User: What surface does the binder cover on this target, a bacterial luciferase-like domain-containing protein?

Target sequence: MELGLYTFGDIHPDPRTGATVSPAQRLREILERIRLAEQVGLDYVGIGEHHRPDYAISSPSTVIAAALAQTERITVGSAVTVLSTEDPVRVHQQFSTMDLLSGGRVELLAGRGSFIESYPLFGASLDDYDALFDEKIDLLLRLDAAERTTWSGRFRAPLDDALVLPRPLD

Starting nanobody: EVQLVESGGGLVQAGGSLGLSCSASGLRVYQFTMGWYRQAPGKQREFVARIRLLFRTKYADTVKGRFTISRDNAKNTVYLQMNSLKPEDTAVYYCSSLTEDGTIYWGQGTLVTVSS

A model of the two together, with the target as the first chain:
């Protein structure tokens, strides 16, 4: 059985005391929990992405990279990267780099996001909700399938025989 | 309204091969973790394989090297190719989807019987 843990980095008040933890303390605690998860034999930790004041993780790739650097065996992945408001080229580069640095211990899930705060933040319109995700998934899969990509779409600049580096393991 | 429909189960002799399919509707197979689980009579459902959007697929140790999970995004279908089948692979095989909110969807299952 694959045993795993998900974390969204929430910083909600303690229901007994009303106290909250700072983002800095929450991020340190997340890394501690991932190290502990490895020590107790869990196989996976999933990192969520949110753009809200009650969550500490808006950049899953940087938290994943930090976790991979402090561990040796556990797999760490996004669950999920809000791909609709990201650049698939940058996402592929980030996760390929983590794949290489970790010896294959990174994974990626992409989604549209449970909350919509990233859309205006990154200049995307909710009128394009489905089209954004469909286009960005298509590009991400194309980038993974080939070293060089020719592509055009609605939501970013076209690529012309573009070399997107680094390539992941395998 | 999510539906997962398995097909391809049947009777096969030990050492043989069988390919299972899982046709999905109400979701895209690349959006979520797709997987295969199995349940032998009198046993708990156990993990077989999973595939995510990118990077590593994962397999149970008991099937590594013999089974391959794959995906056809255009057909919205997930596959399990099973080679070098053994009698202990006899089970009902279930397709699964784990969505971002932690909901798990299951198919009806397809029976695989491996005779000695």
């Amino acid at each position: 059985m694959e045993l795993g843990l998900y974390t969204f980095g929430d910083i909600h008040p303690d229901p007994r005391t009303g106290a909250t933890v700072s983002p800095a303390q929450r991020l340190r605690e997340i890394l501690e929990r991932i190290r502990l998860a490895e020590q107790v034999g869990l196989d996976y930790v999933g990192i969520g992405e949110h753009h809200r004041p009650d969550y500490a993780i808006s950049s899953p790739s940087t938290v994943i990279a930090a976790a991979l650097a402090q561990t040796e065996r556990i797999t760490v992945g996004s669950a999920v990267t809000v791909l609709s408001t990201e650049d698939p080229v940058r996402v592929h580069q980030q996760f390929s780099t983590m794949d290489l640095l970790s010896g294959g211990r990174v994974e990626l899930l992409a989604g549209r996001g449970s909350f919509i705060e990233s859309y205006p933040l990154f200049g995307a319109s909710l009128d394009d909700y489905d089209a954004l995700f469909d286009e960005k998934i298509d590009l991400l899969l194309r980038l993974d399938a080939a070293e060089r990509t020719t592509w055009s779409g609605r939501f970013r600049a076209p690529l012309d025989d573009a070399l997107v580096l680094p390539r992941p393991l395998d | 309204e999510v539906q997962l429909v398995e097909s391809g189960g049947g009777l096969v002799q030990a050492g043989g091969s069988l390919g299972l399919s899982c046709s999905a509707s109400g979701l895209r197979v690349y959006q979520f973790t797709m997987g295969w689980y199995r349940q032998a009579p009198g046993k708990q459902r156990e993990f077989v394989a999973r595939i995510r959007l990118l990077f590593r697929t994962k397999y149970a140790d008991t099937v590594k090297g013999r089974f391959t999970i794959s995906r056809d995004n255009a057909k919205n279908t997930v596959y399990l190719q099973m080679n070098s089948l053994k009698p202990e692979d006899t089970a009902v095989y279930y397709c699964s989807s784990l969505t971002e909110d932690g909901t798990i969807y299951w198919g009806q299952g397809t029976l695989v019987t491996v005779s000695s």

Reply: It covers a patch of strands and neighbouring helices, where hydrophobic side chains lie among acidic ones. Every structure and binding effect here is a computed estimate, not a measurement. Numbering runs sequentially along each chain, without an antibody scheme, and all swaps are in the binder.

User: Does L53F, in CDR2, reduce predicted binding?

Reply: Yes, it reduces it. Binder L53 lies against target L108, A110, I137 and L141. With phenylalanine, no reliable pose emerges, perhaps because the ring fits this hydrophobic spot poorly. The start remains the running best.

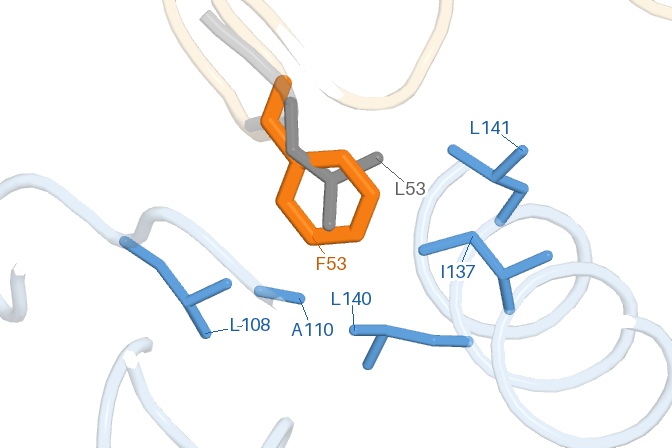
L53F near target L108, A110 and I137, with the old side chain gray, the new one orange and target residues blue. These views use one predicted model apiece and draw its polar contacts as dashes; a bond that most other predictions lack is treated as absent in the text.

User: Is F55G+L98I+G102L predicted to bind less well than the running best?

Reply: No, about as well. In CDR2, glycine gives up the ring's contacts with target F95, D99, E107, L108 and P168. In CDR3, position 98 still just grazes target Y6, while the new L102 reaches target Y6 and F8. Gains may offset losses, and none of these swaps is kept.

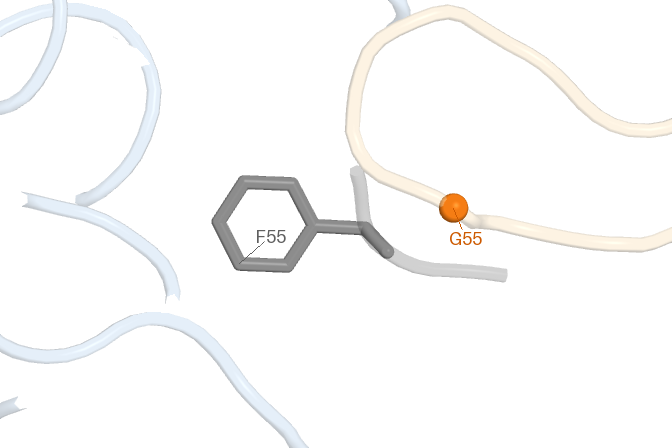
F55G, with the old binder overlaid on the new pose and no target residue close enough to draw.

User: Is L53Y+F55L expected to bind more tightly than the running best?

Reply: No, far less tightly. Both original side chains nestle against target L108 and its neighbours, and the variant has no dependable pose. Another ring at 53 may be the trouble, but this trial cannot separate the swaps.

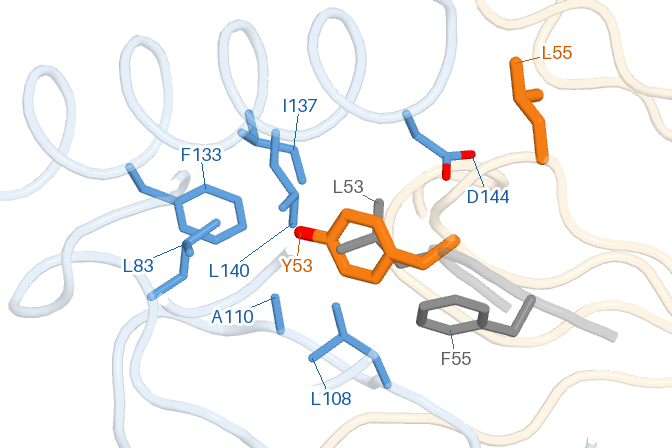
L53Y+F55L near target L108, I137 and L140.

User: State whether L54I, in CDR2, is predicted to be favourable or unfavourable.

Reply: Favourable, and it becomes the running best. Isoleucine touches target L140 and D144, as leucine does. Elsewhere, binder Q31 gains hydrogen bonds to the backbone of target A110 and binder F32 meets target L109, though binder R52 loses its salt bridge to target E107. Branching nearer the backbone may reseat the loops.

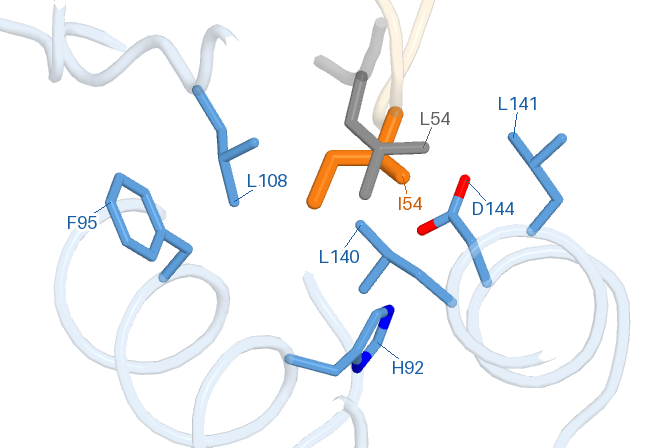
L54I near target F95, L140 and D144.

User: Does K58R, in CDR2, weaken predicted binding?

Reply: No, binding holds. Neither side chain makes lasting contact with the target in these poses, and the positive charge is preserved. Lysine stays.

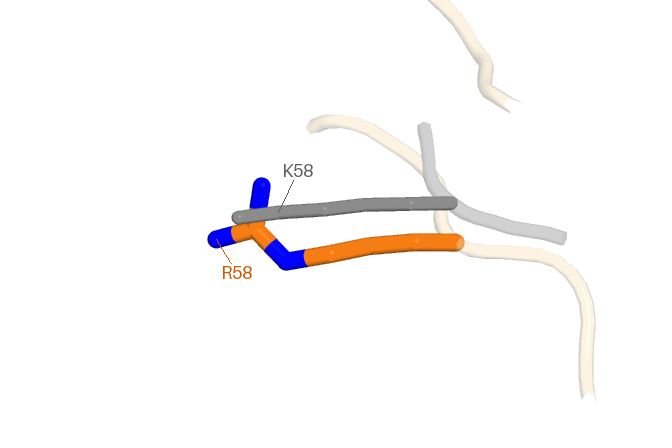
K58R, with no target residue close enough to draw.

User: Does R52Y+R56K, also in CDR2, bind less well than the running best in the predictions?

Reply: Yes, less well. Binder R52 and R56 hydrogen-bond to the backbone of target V106 and D170, respectively. Y52 bonds to target E107 instead, and K56 to the backbone of target G104 and V106. Binder Q31 and F32 also lose their recent gains, which the new bonds apparently cannot make up for.

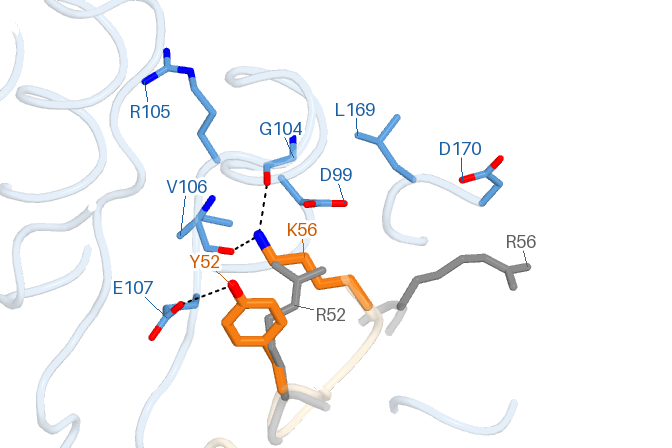
R52Y+R56K near target V106, E107 and D170.

User: Is Y30F+F55A predicted to bind more tightly?

Reply: No, far less tightly, with no trustworthy pose. Binder Y30, in CDR1, rests on target I137, while binder F55 covers target F95, S96, D99, V106 and P168. Losing that large ring seems costlier than losing a hydroxyl, but neither swap is isolated.

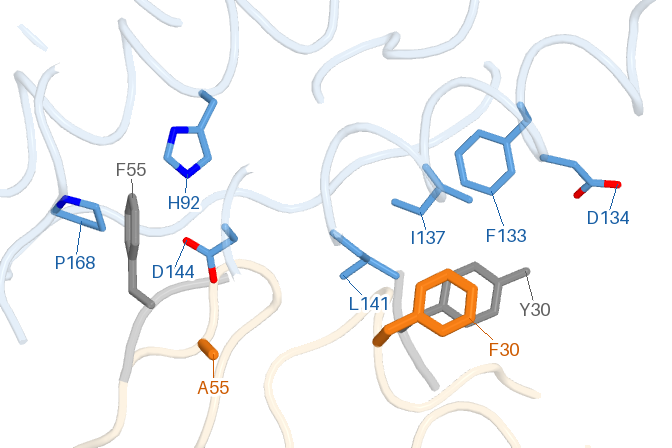
Y30F+F55A near target I137, D144 and P168.

User: Is F55G alone expected to be favourable or unfavourable?

Reply: Strongly unfavourable, and no convincing pose remains. Glycine removes the same broad contact and may loosen the loop, whose backbone hydrogen-bonds to target D144. The earlier tolerance of F55G therefore seems to depend on the residues accompanying it.

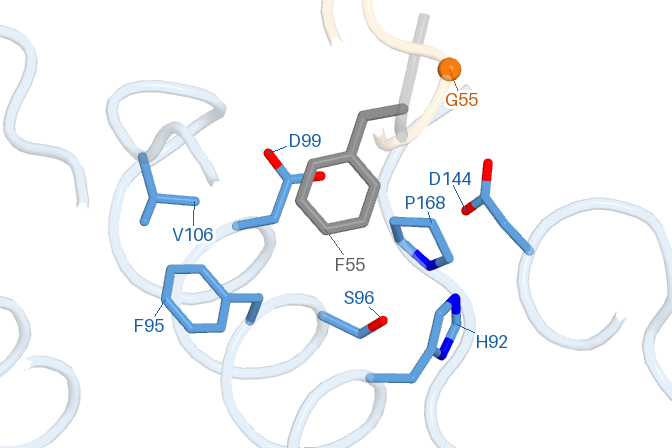
F55G near target F95, D99 and P168.

User: Does L53W reduce predicted binding?

Reply: Yes, sharply. Binder L53 now sits among target L108, I137, L140 and L141, and tryptophan leaves the pose uncertain. As with phenylalanine, the space probably suits a smaller, aliphatic side chain.

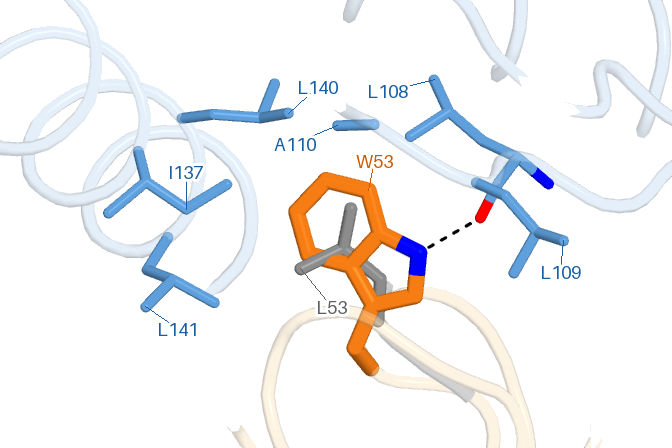
L53W near target L108, I137 and L141.

User: Is I54D predicted to bind less well than the running best?

Reply: Yes, much less well, and it finds no settled pose. Binder I54 touches target L140 and D144. Aspartate would put a negative charge beside a hydrophobic residue and another acid, a likely mismatch with both.

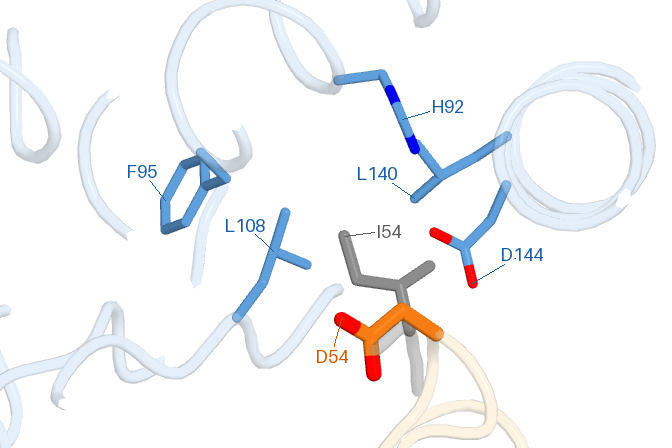
I54D overlaid on the earlier pose, near target L140 and D144.

User: Is R56Y expected to bind more tightly?

Reply: No, less tightly. Arginine lies along target D170 and bonds to its backbone, whereas tyrosine only brushes target D144. Binder I54 gains contact with target H92 and L108, but binder Q31 loses its backbone pairing with target A110. Arginine's reach and charge may suit the acidic end of the chain.

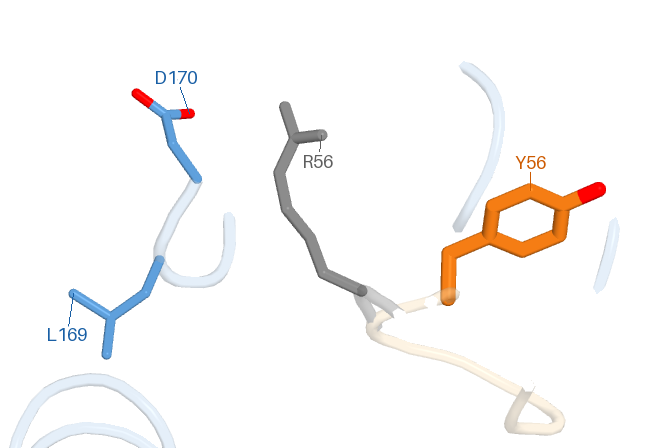
R56Y near target L169 and D170.

User: State whether the predictions make L53D+I54T favourable or unfavourable.

Reply: Very unfavourable, with no credible pose. Two hydrophobic side chains that share target L140 become charged and polar. Burying them would presumably be costly, though each swap's share is unknown.

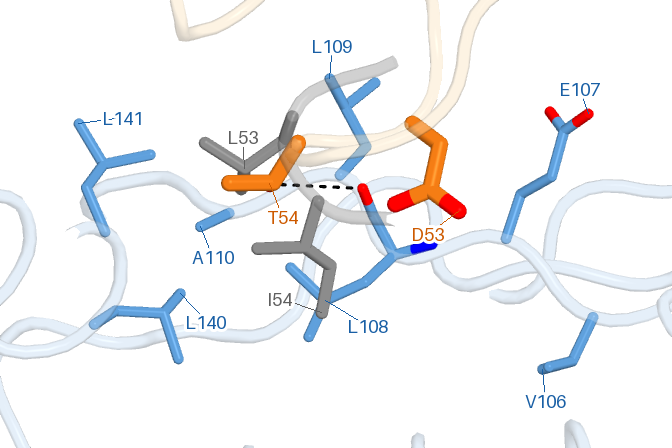
L53D+I54T near target L108, L140 and L141.

User: Does F55L+L98Y reduce predicted binding?

Reply: No, binding holds. Binder L55 keeps target D99, P168 and the backbone bond to D144, but loses F95, S96 and V106. Binder L98 rests on target Y6 and Y44, whereas Y98 only skims target Y44 and L109. Binder Y30 gains target L141, but the contacts do not clearly explain the tie. Neither swap is kept.

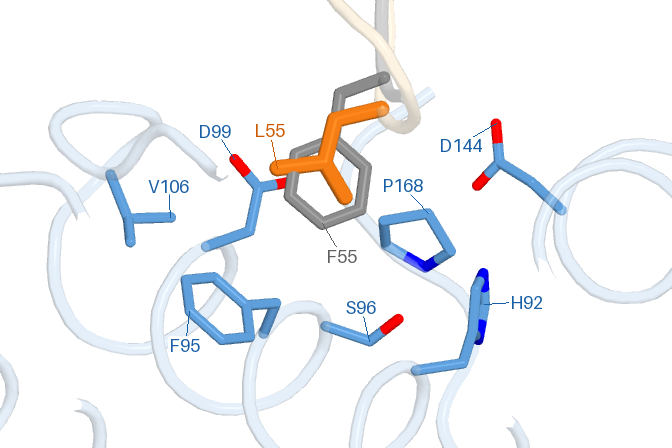
F55L near target F95, D99 and P168.

User: Is Q31Y+T33P+F55G predicted to bind less well than the running best?

Reply: No, it binds better, and all three swaps carry forward. In CDR1, Y31 keeps the backbone pairing with target A110 and the contact with F133, losing glutamine's extra hydrogen bond. P33 trades threonine's bond to target E107 for packing against E107 and L109. G55 retains only the backbone bond to target D144, and binder framework Y37 gains a bond to target E2. Since F55G alone is so damaging, the CDR1 pair plausibly compensates, perhaps with proline stiffening that loop.

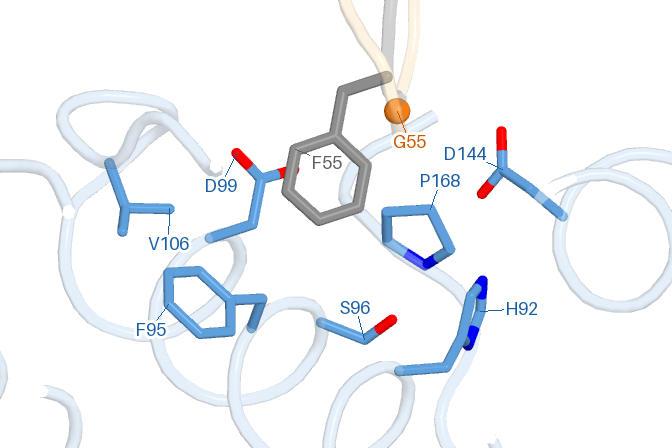
F55G near target F95, D144 and P168.

User: Is L53E+K58E expected to bind more tightly?

Reply: No, far less tightly, and the pose becomes unreliable. Binder L53 touches target L108, while binder K58 now forms a salt bridge with target E107 and bonds to the backbone of G104. One glutamate would face a hydrophobic residue and the other an acid, so either could be responsible.

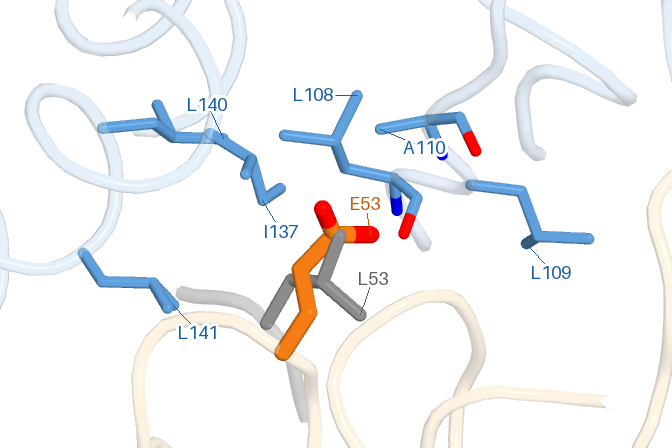
L53E overlaid on the earlier pose, near target L108, I137 and L140.

User: Is G102L alone predicted to be favourable or unfavourable?

Reply: Favourable, giving a new running best. Glycine scarcely reaches target Y6, whereas leucine settles against target Y6, F8 and A79, probably covering spare hydrophobic surface. Binder Y30 and Y31 also gain hydrogen bonds to target D134, although the backbone pairing with target A110 is lost.

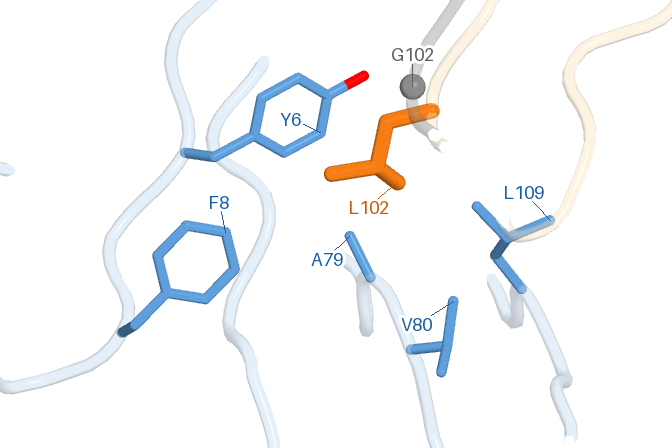
G102L near target Y6, F8 and A79, with the old binder overlaid on the new pose.

User: Does Y30S+I104N reduce predicted binding?

Reply: No, it increases it, and both swaps stay. Binder Y30 bonds to target D134 and lies against I137 and L141, while serine only grazes L141. Position 104, in CDR3, has no persistent contact either way. Binder framework Y37 and F47 gain contacts with target E2, but binder R52 and K58 lose salt bridges to target E107. These changes do not readily explain the improvement.

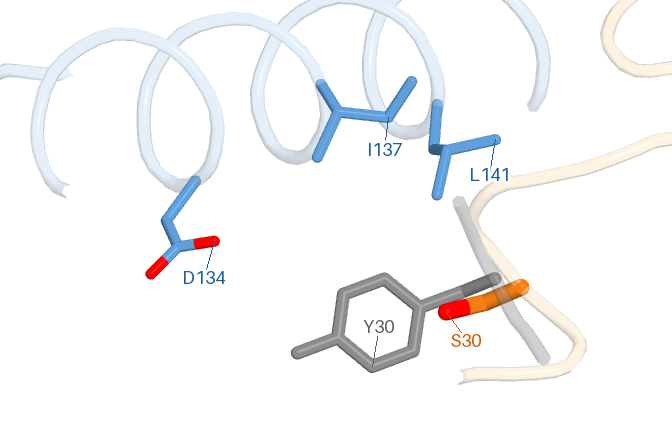
Y30S near target D134, I137 and L141.

User: Which design is best overall?

Reply: The one carrying Y30S+Q31Y+T33P+L54I+F55G+G102L+I104N. It has a confidently modelled interface and is predicted to bind far better than the start.

Final sequence: EVQLVESGGGLVQAGGSLGLSCSASGLRVSYFPMGWYRQAPGKQREFVARIRLIGRTKYADTVKGRFTISRDNAKNTVYLQMNSLKPEDTAVYYCSSLTEDLTNYWGQGTLVTVSS

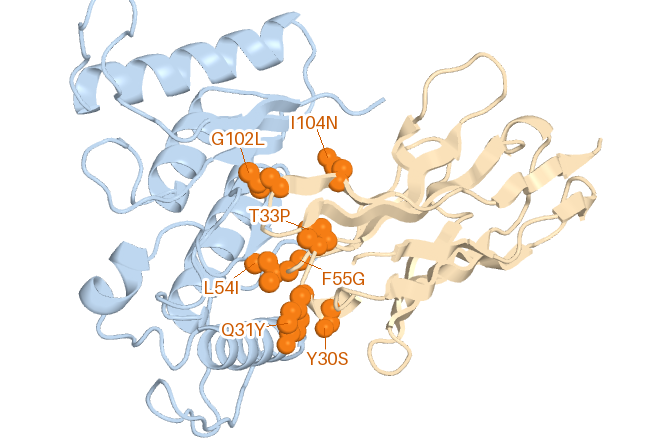
The whole final complex, with the target pale blue, the binder pale orange and side chains that differ from the start as orange spheres.

User: What does this target want from a binder?

Reply: The predictions favour aliphatic side chains on its hydrophobic patches: binder L53 and I54 against target L108, L140 and their neighbours, and binder L102 against target Y6, F8 and A79. Binder Y31 and P33, favoured as part of a group, cover target F133 and L109.

Around these, the modelled interface pairs opposite charges: binder R50 with target E2 and E107, binder R52 with target D99, and binder E100 with target R112. Arginine is also preferred at binder 56, beside target D170.

The predictions argue against aromatic rings at binder 53, against acids at 54 and probably at 53 and 58, and against stripping the side chain from 55 without compensating changes elsewhere.